Q: The target is the PTS EIIA type-4 domain-containing protein from Megamonas.

Target sequence: MNKFFIKMQNIYGGCKMKFLLITHGNLAEGLLHSAKMLIGELKEVDFISFKETMGNEDLELLITNYINDNQSKELLIFTDILGGTPFNLSTLAAFEKNNIAILYGINLPTFIECYMNKDILTLDKMKKHILENASQTIGISDL

Starting minibinder sequence: SISEADARELLRMMRKLNRLFRRLYEEGKKHGPKSPEAKEIIKKIRELMKLQENFRKEAKKKQ

The predicted pose of the binder on its target:
């Protein structure tokens, strides 16, 4: 493979995607603790807890600062529930930006699947991958 | 903790927000994210988010 082509792929297609989890209460922190038990140390993953003591403006500032600090990167934001404040504020902050995707309804298997593909997929391919696998993350045991 | 009636009202507000975000997405896709129509939808979203915040605060005070 041409060295220039490999360099361009590494610059453009294969690095520096960041994950940000934003949830009500301690859900994000707890999910990441469980993920670390299963797959070890996590890189380029951060979280924000929407705490009971916070107003919408407090959370919006944290989200906006995070996005501004990471403008040169692709960003996948995981939120707990569609229509919740973490989702709503993240979506408004990302609306005019093409480097940010918002997931809602995070669960442990979805997070792990995304993390295992973090350095392989572009953000656009990651979005398709999430949707293709979403129905397989919740089920009822036949046993 | 909040009452079942207040929890149901909060869920209704969430569903309305979901519909407004869907409209915002469709408007951004058709006319771009900075269209006058997108700006009006964002204004409605922010107004409803403020109402939801105030409602949640009042619901907790009933404890």
């Amino acid at each position: 493979m041409n060295k220039f082509f490999i360099k361009m792929q590494n610059i453009y297609g294969g690095c520096k995607m960041k994950f940000l989890l934003i949830t009500h209460g301690n859900l994000a922190e707890g999910l990441l603790h469980s993920a670390k038990m299963l797959i070890g140390e996590l890189k380029e993953v951060d979280f924000i807890s929407f705490k009971e003591t916070m107003g919408n403006e407090d959370l919006e500032l944290l989200i906006t600062n995070y996005i501004n600090d990471n403008q040169s990167k692709e960003l996948l934001i995981f939120t707990d529930i569609l229509g919740g404040t973490p989702f709503n504020l993240s979506t408004l902050a990302a609306f005019e930006k093409n480097n940010i995707a918002i997931l809602y309804g995070i669960n442990l298997p979805t997070f792990i699947e995304c993390y295992m593909n973090k350095d392989i997929l572009t953000l656009d391919k990651m979005k398709k991958h999430i949707l293709e696998n979403a129905s397989q993350t919740i089920g009822i045991s036949d046993l | 903790s909040i009452s079942e009636a207040d929890a149901r009202e909060l869920l209704r507000m969430m569903r309305k927000l979901n519909r407004l975000f869907r409209r915002l997405y469709e408007e951004g896709k058709k006319h771009g994210p900075k269209s006058p129509e997108a700006k009006e939808i964002i204004k409605k979203i922010r107004e409803l988010m403020k109402l939801q915040e105030n409602f949640r605060k009042e619901a907790k005070k009933k404890q």

A: Every structure and binding effect here is a computer prediction, not a measurement.

Q: What does p.Asn18Val do? In the binder's first helix, Asn18 rests against target Leu82 and hydrogen-bonds to the backbone of target Gly83.

A: Predicted affinity is much higher, and this variant becomes the baseline. Val18 keeps the Leu82 contact without the hydrogen bond, suggesting that a compact nonpolar group suits this spot better than an amide.

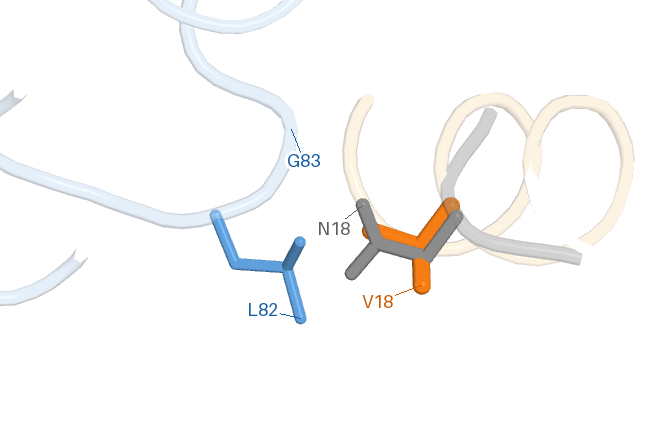
Close-up of p.Asn18Val, with the old side chain gray, the new one orange, and target Leu82 and Gly83 blue. Only one of the repeated predictions is pictured each time, with dashes for its possible hydrogen bonds; some don't hold up in repeat predictions, and the text doesn't count them.

Q: And p.Gly28Ile, where the first-helix glycine only grazes target Phe95?

A: Predicted affinity is about the same, so the baseline stays. Ile28 meets Phe95, but binder Leu24 loses it, so the effects may cancel. Binder Lys34 also trades packing for a salt bridge with target Glu96.

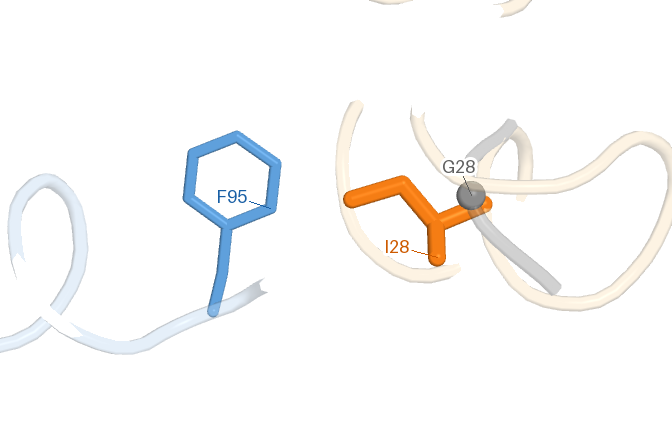
The p.Gly28Ile change beside target Phe95.

Q: In the second helix, binder Arg46 forms a salt bridge with target Glu60 and lies against target Leu92. What about p.Arg46Leu?

A: It is computed to be unfavorable. Leucine loses the salt bridge and hardly reaches Leu92, so this position probably needs a longer side chain with a polar tip.

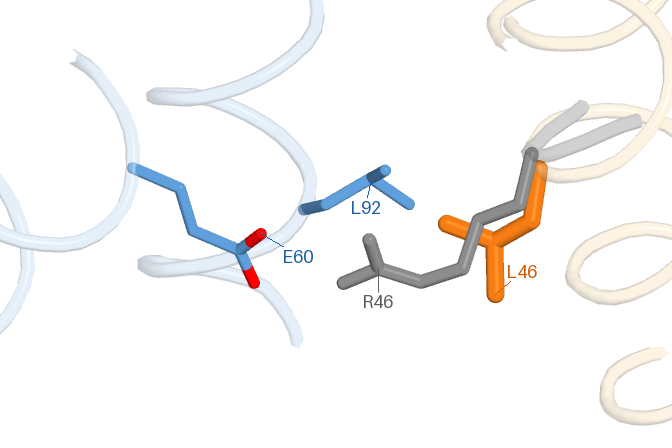
The p.Arg46Leu change with target Glu60 and Leu92.

Q: How does p.Val18Asn/p.Phe21Leu/p.Arg46Lys fare? Besides revisiting those two positions, it replaces first-helix Phe21, which nestles among target Phe87, Asn88, Thr91 and Leu92.

A: It is a much poorer predicted binder. Binder Asn18 and Leu21 keep their positions' partners, while Lys46 holds target Glu60 but loses Leu92. Binder Tyr25 gains hydrogen bonds to the target backbone, apparently without compensating. Giving up Val18 likely contributes, though the changes are not separated.

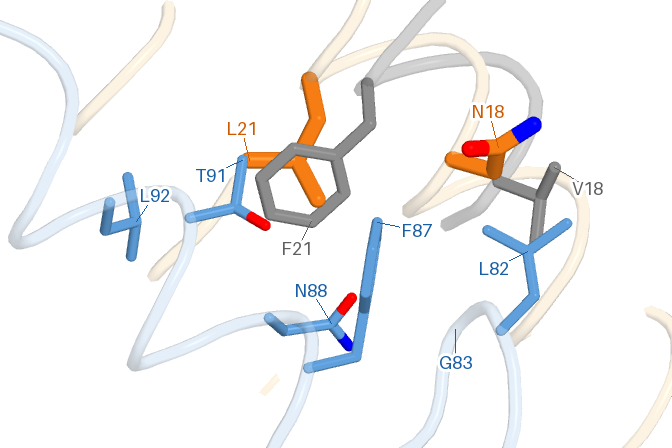
The p.Val18Asn/p.Phe21Leu changes with target Leu82, Gly83, Phe87, Asn88, Thr91 and Leu92.

Q: What about p.Phe21Val/p.Leu24Phe/p.Ile45Val? Near that same ring, first-helix Leu24 touches target Phe95, and second-helix Ile45 touches target Leu92.

A: The combination is predicted to destabilize the complex. Binder Phe24 reaches both target residues, but Val21 loses target Phe87 and Asn88, and Val45 scarcely meets Leu92. The two shortened side chains may cost more than the added ring returns.

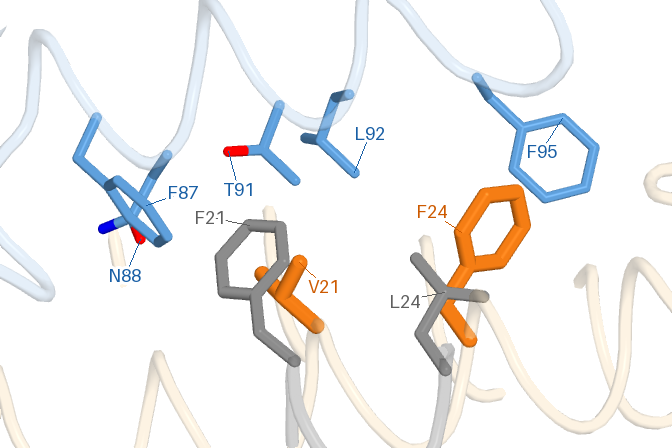
The p.Phe21Val/p.Leu24Phe changes with target Phe87, Asn88, Thr91, Leu92 and Phe95.

Q: And p.Leu17Lys/p.Gly28Ser/p.Lys60Pro? In the baseline, first-helix Leu17 brushes target Gly83 and Asn88, Gly28 brushes target Phe95, and second-helix Lys60 just reaches target Glu52.

A: Predicted affinity is far lower. Lys17 meets Asn88 and Ser28 meets Phe95, while Pro60 has no lasting contact. Proline may disrupt the helix, but any of the changes could contribute.

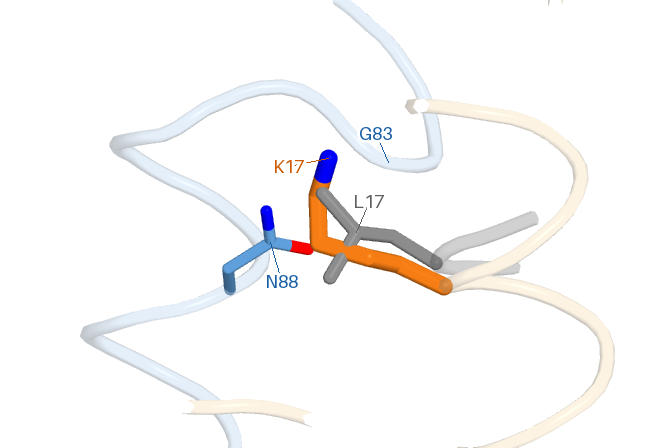
The p.Leu17Lys change beside target Gly83 and Asn88.

Q: What happens with p.Leu17Gln/p.Ala38Leu/p.Ile45Thr? Binder Leu17 and Ile45 sit as before, and second-helix Ala38 skims target Phe95.

A: This is computed to be strongly unfavorable. The binder cannot be placed reliably, so contacts offer no explanation. Making two hydrophobic positions polar might weaken the interface or the fold.

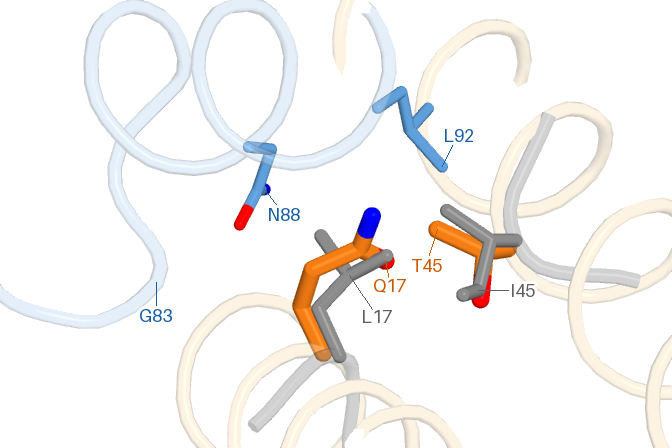
The p.Leu17Gln/p.Ile45Thr changes with target Gly83, Asn88 and Leu92.

Q: What does p.Leu24Asn do, given that leucine's contact with target Phe95?

A: It is predicted to destabilize the complex greatly. The binding arrangement is uncertain, but a shorter, polar amide is plausibly a poor partner for an aromatic ring.

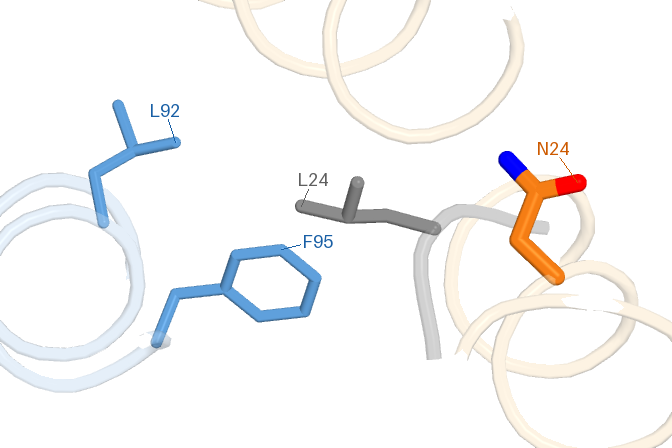
The p.Leu24Asn variant laid onto the baseline's pose, with target Leu92 and Phe95.

Q: How about p.Leu17Ile/p.Pro33Lys/p.Arg46Tyr? Pro33, in the binder's loop, lies against target Phe95 and Glu96. Binder Leu17 has only light contacts, and Arg46 pairs with target Glu60.

A: This is a better predicted binder and becomes the baseline. Lys33 keeps both contacts and adds a hydrogen bond to the Phe95 backbone. Tyr46 hydrogen-bonds to Glu60 and presses against it and target Leu92, while Ile17 only grazes target Asn88. Tyrosine seems to combine reach with a polar tip, but no single change can take the credit.

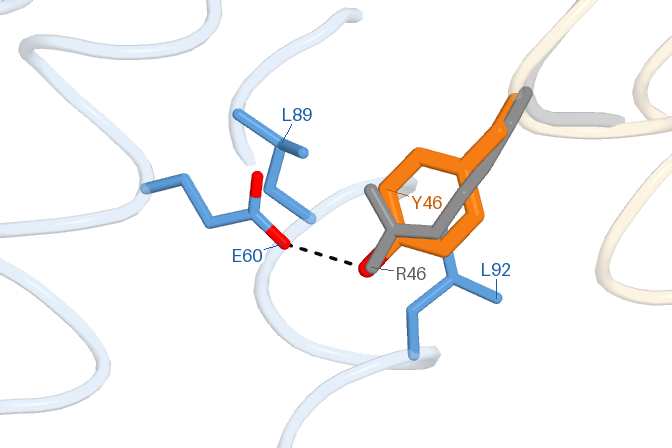
The p.Arg46Tyr change with target Glu60, Leu89 and Leu92.

Q: First-helix Tyr25 has no persistent target contact in this baseline. What does p.Tyr25Phe do?

A: It is predicted to stabilize the complex and is carried forward. Phe25 settles against target Thr91 and Phe95, although binder Met49 loses a backbone hydrogen bond to target Asn56. Without a hydroxyl, the ring is probably easier to bury.

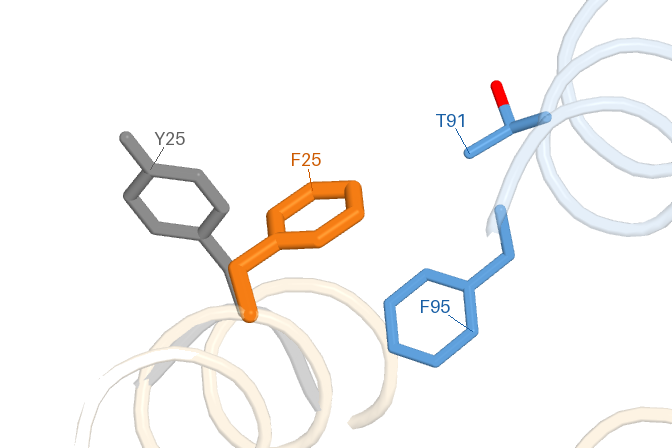
The p.Tyr25Phe change beside target Thr91 and Phe95.

Q: And p.Ile42Ala, where the second-helix isoleucine spans target Leu92 and Phe95?

A: Predicted affinity is lower. Alanine hardly reaches Leu92 and misses Phe95, likely leaving a gap in the hydrophobic packing. Binder Met14 also loses target Ile81.

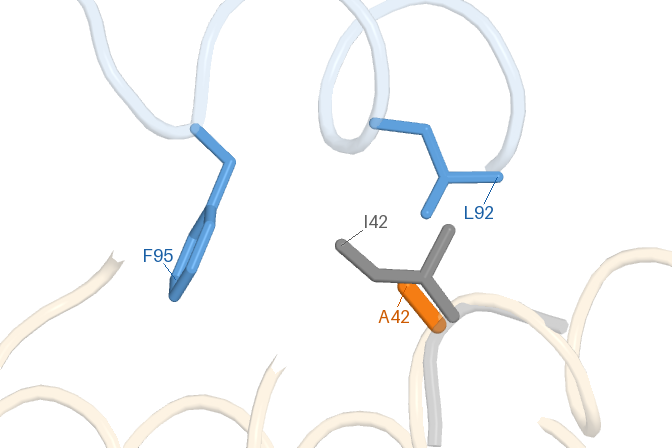
The p.Ile42Ala change with target Leu92 and Phe95.

Q: What about p.Val18Asn/p.Arg23Glu/p.Lys60Arg? Binder Val18 touches target Leu82, first-helix Arg23 has no regular target partner, and Lys60 now forms a salt bridge with target Glu52.

A: The set is computed to be highly unfavorable. Asn18 hydrogen-bonds to the backbone of target Gly83 but loses Leu82, Arg60 loses the salt bridge, and binder Phe21 loses target Phe87. Glu23 remains unengaged, so positions 18 and 60 are the likelier causes.

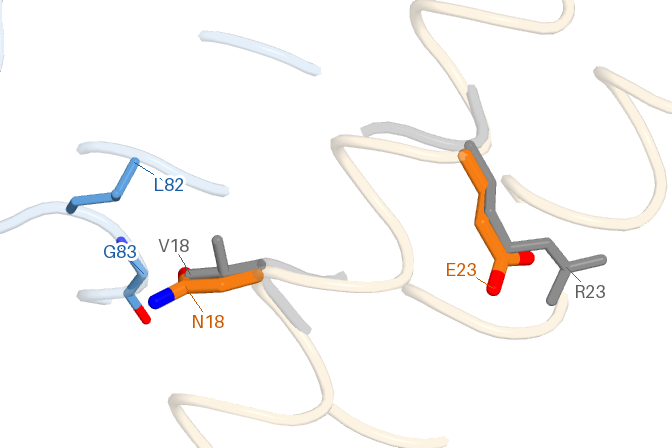
The p.Val18Asn/p.Arg23Glu changes with target Leu82 and Gly83.

Q: Second-helix Met49 rests on target Asn88 and Leu89. How does p.Met49Phe fare?

A: It gives a far poorer predicted binder. Phe49 keeps both contacts and adds target Leu92, while binder Tyr46 stops packing against target Glu60. The contacts do not explain so large a drop; perhaps the rigid ring crowds a space that flexible methionine fits.

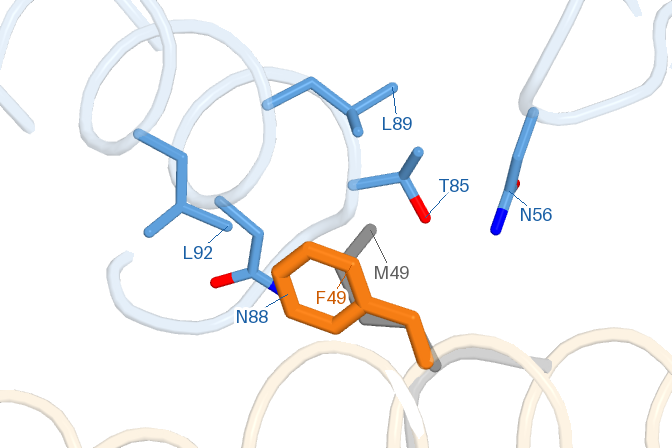
The p.Met49Phe change with target Asn56, Thr85, Asn88, Leu89 and Leu92.

Q: And p.Gly28Ala? In this baseline, the glycine makes no consistent target contact.

A: The change is computed to be neutral and is not kept. Ala28 reaches target Phe95, but as with isoleucine, contact from here seems to add little.

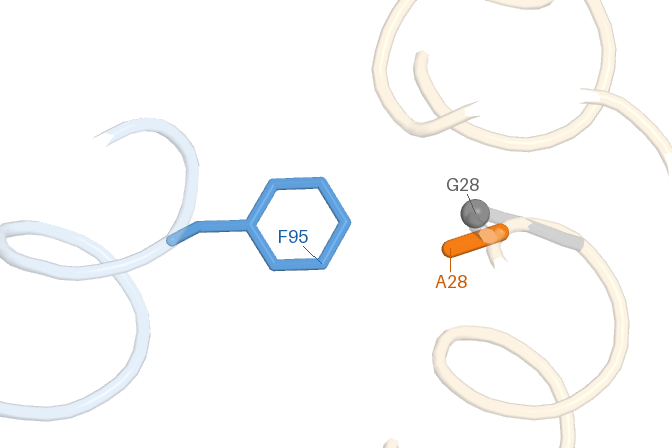
The p.Gly28Ala change beside target Phe95.

Q: What does p.Ile45Tyr do, where isoleucine leans on target Leu92?

A: Predicted affinity is much lower. Tyr45 keeps Leu92 and hydrogen-bonds to target Asn88, but binder Phe21 loses both residues. The tyrosine probably intrudes on that ring's space.

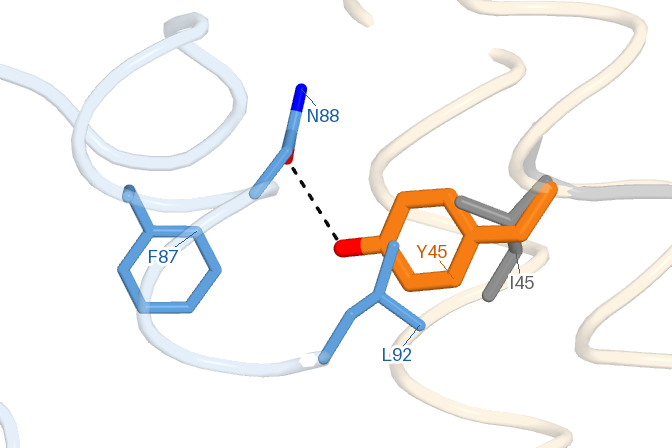
The p.Ile45Tyr change with target Phe87, Asn88 and Leu92.

Q: What about p.Phe21Ala, at the ring touching target Phe87, Asn88, Thr91 and Leu92?

A: It is predicted to destabilize the complex severely. Ala21 holds none of those contacts, and binder Lys33 shifts its hydrogen bond from target Phe95 to Asn98. Contacts gained elsewhere do not compensate, suggesting that the ring is a central anchor.

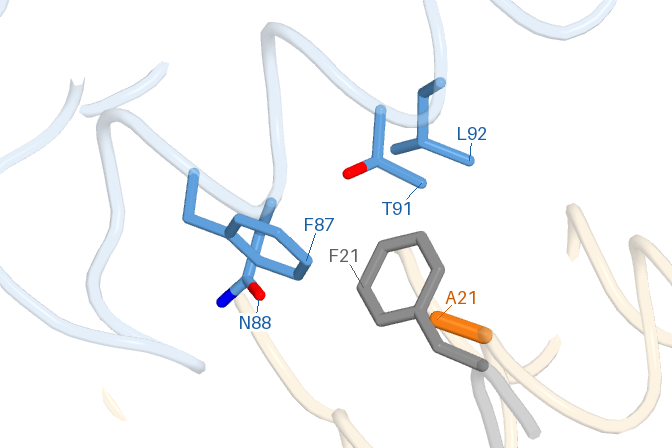
The p.Phe21Ala change with target Phe87, Asn88, Thr91 and Leu92.

Q: How does p.Val18Ile/p.Phe25Tyr/p.Arg56Val compare? Binder Val18 meets target Leu82, Phe25 meets target Thr91 and Phe95, and second-helix Arg56 has no stable target contact.

A: It is a poorer predicted binder. Ile18 adds target Gly83, Tyr25 keeps the ring's partners, and Val56 stays unengaged, so contacts give no clear cause. A cost for burying the hydroxyl would fit the earlier result at position 25.

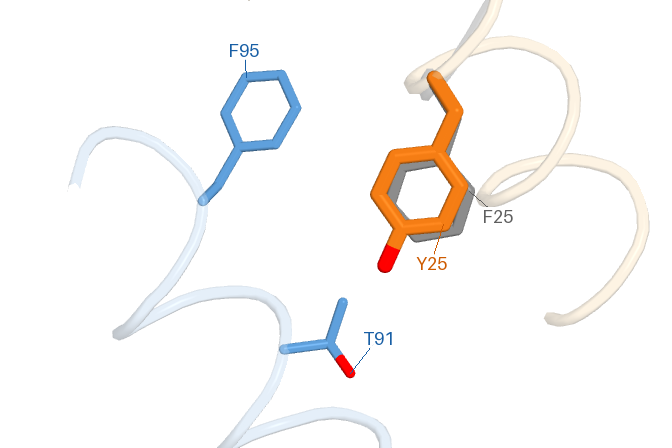
The p.Phe25Tyr change beside target Thr91 and Phe95.

Q: And p.Arg23Glu alone, at that arginine without a target partner?

A: Predicted affinity is essentially unchanged, and the baseline stays. Glu23 makes no lasting contact either. The earlier drop with this change therefore probably comes from p.Val18Asn, p.Lys60Arg or both.

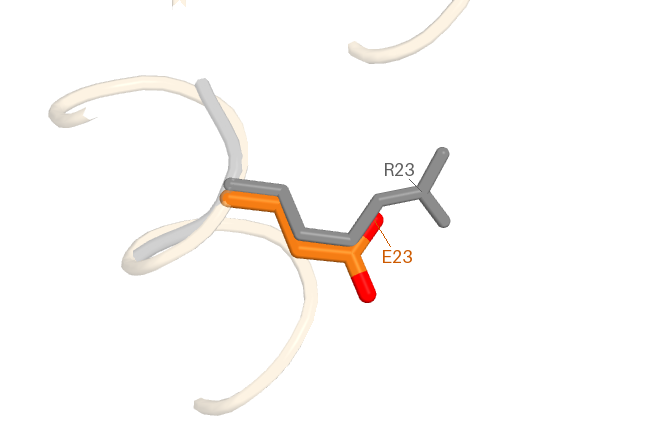
The p.Arg23Glu change, with no target residue near enough to draw.

Q: Which design comes out best overall?

A: The one carrying p.Leu17Ile/p.Asn18Val/p.Tyr25Phe/p.Pro33Lys/p.Arg46Tyr. Its predicted affinity is far higher than the starting design's, and its interface is modelled with confidence.

Final sequence: SISEADARELLRMMRKIVRLFRRLFEEGKKHGKKSPEAKEIIKKIYELMKLQENFRKEAKKKQ

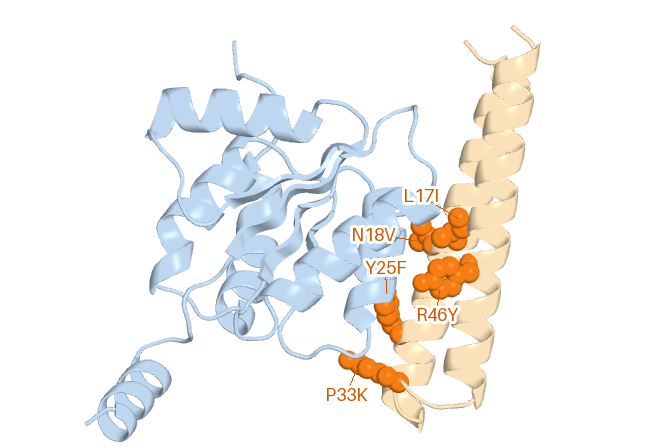
The whole final complex, with the target pale blue, the binder pale orange, and side chains that differ from the start as orange spheres.

Q: What does this target want from a binder?

A: The predictions favor closely fitted hydrophobic cover for the target helix from Phe87 to Phe95. Binder Phe21 anchors it, supported by Leu24, Phe25, Ile42, Ile45 and flexible Met49. Nearby, they favor nonpolar Val18 against target Leu82, with binder Met14 beside target Ile81.

Around that core, the favored design has polar links from binder Tyr46 to target Glu60, binder Lys60 to target Glu52, and binder Lys33 and Glu53 to the backbones of target Phe95 and Asn56, respectively. Their individual worth is less certain.

The predictions disfavor alanine at binder positions 21 and 42, asparagine at 18 and 24, leucine at 46, and aromatic bulk at 45 and 49, even when it adds contacts.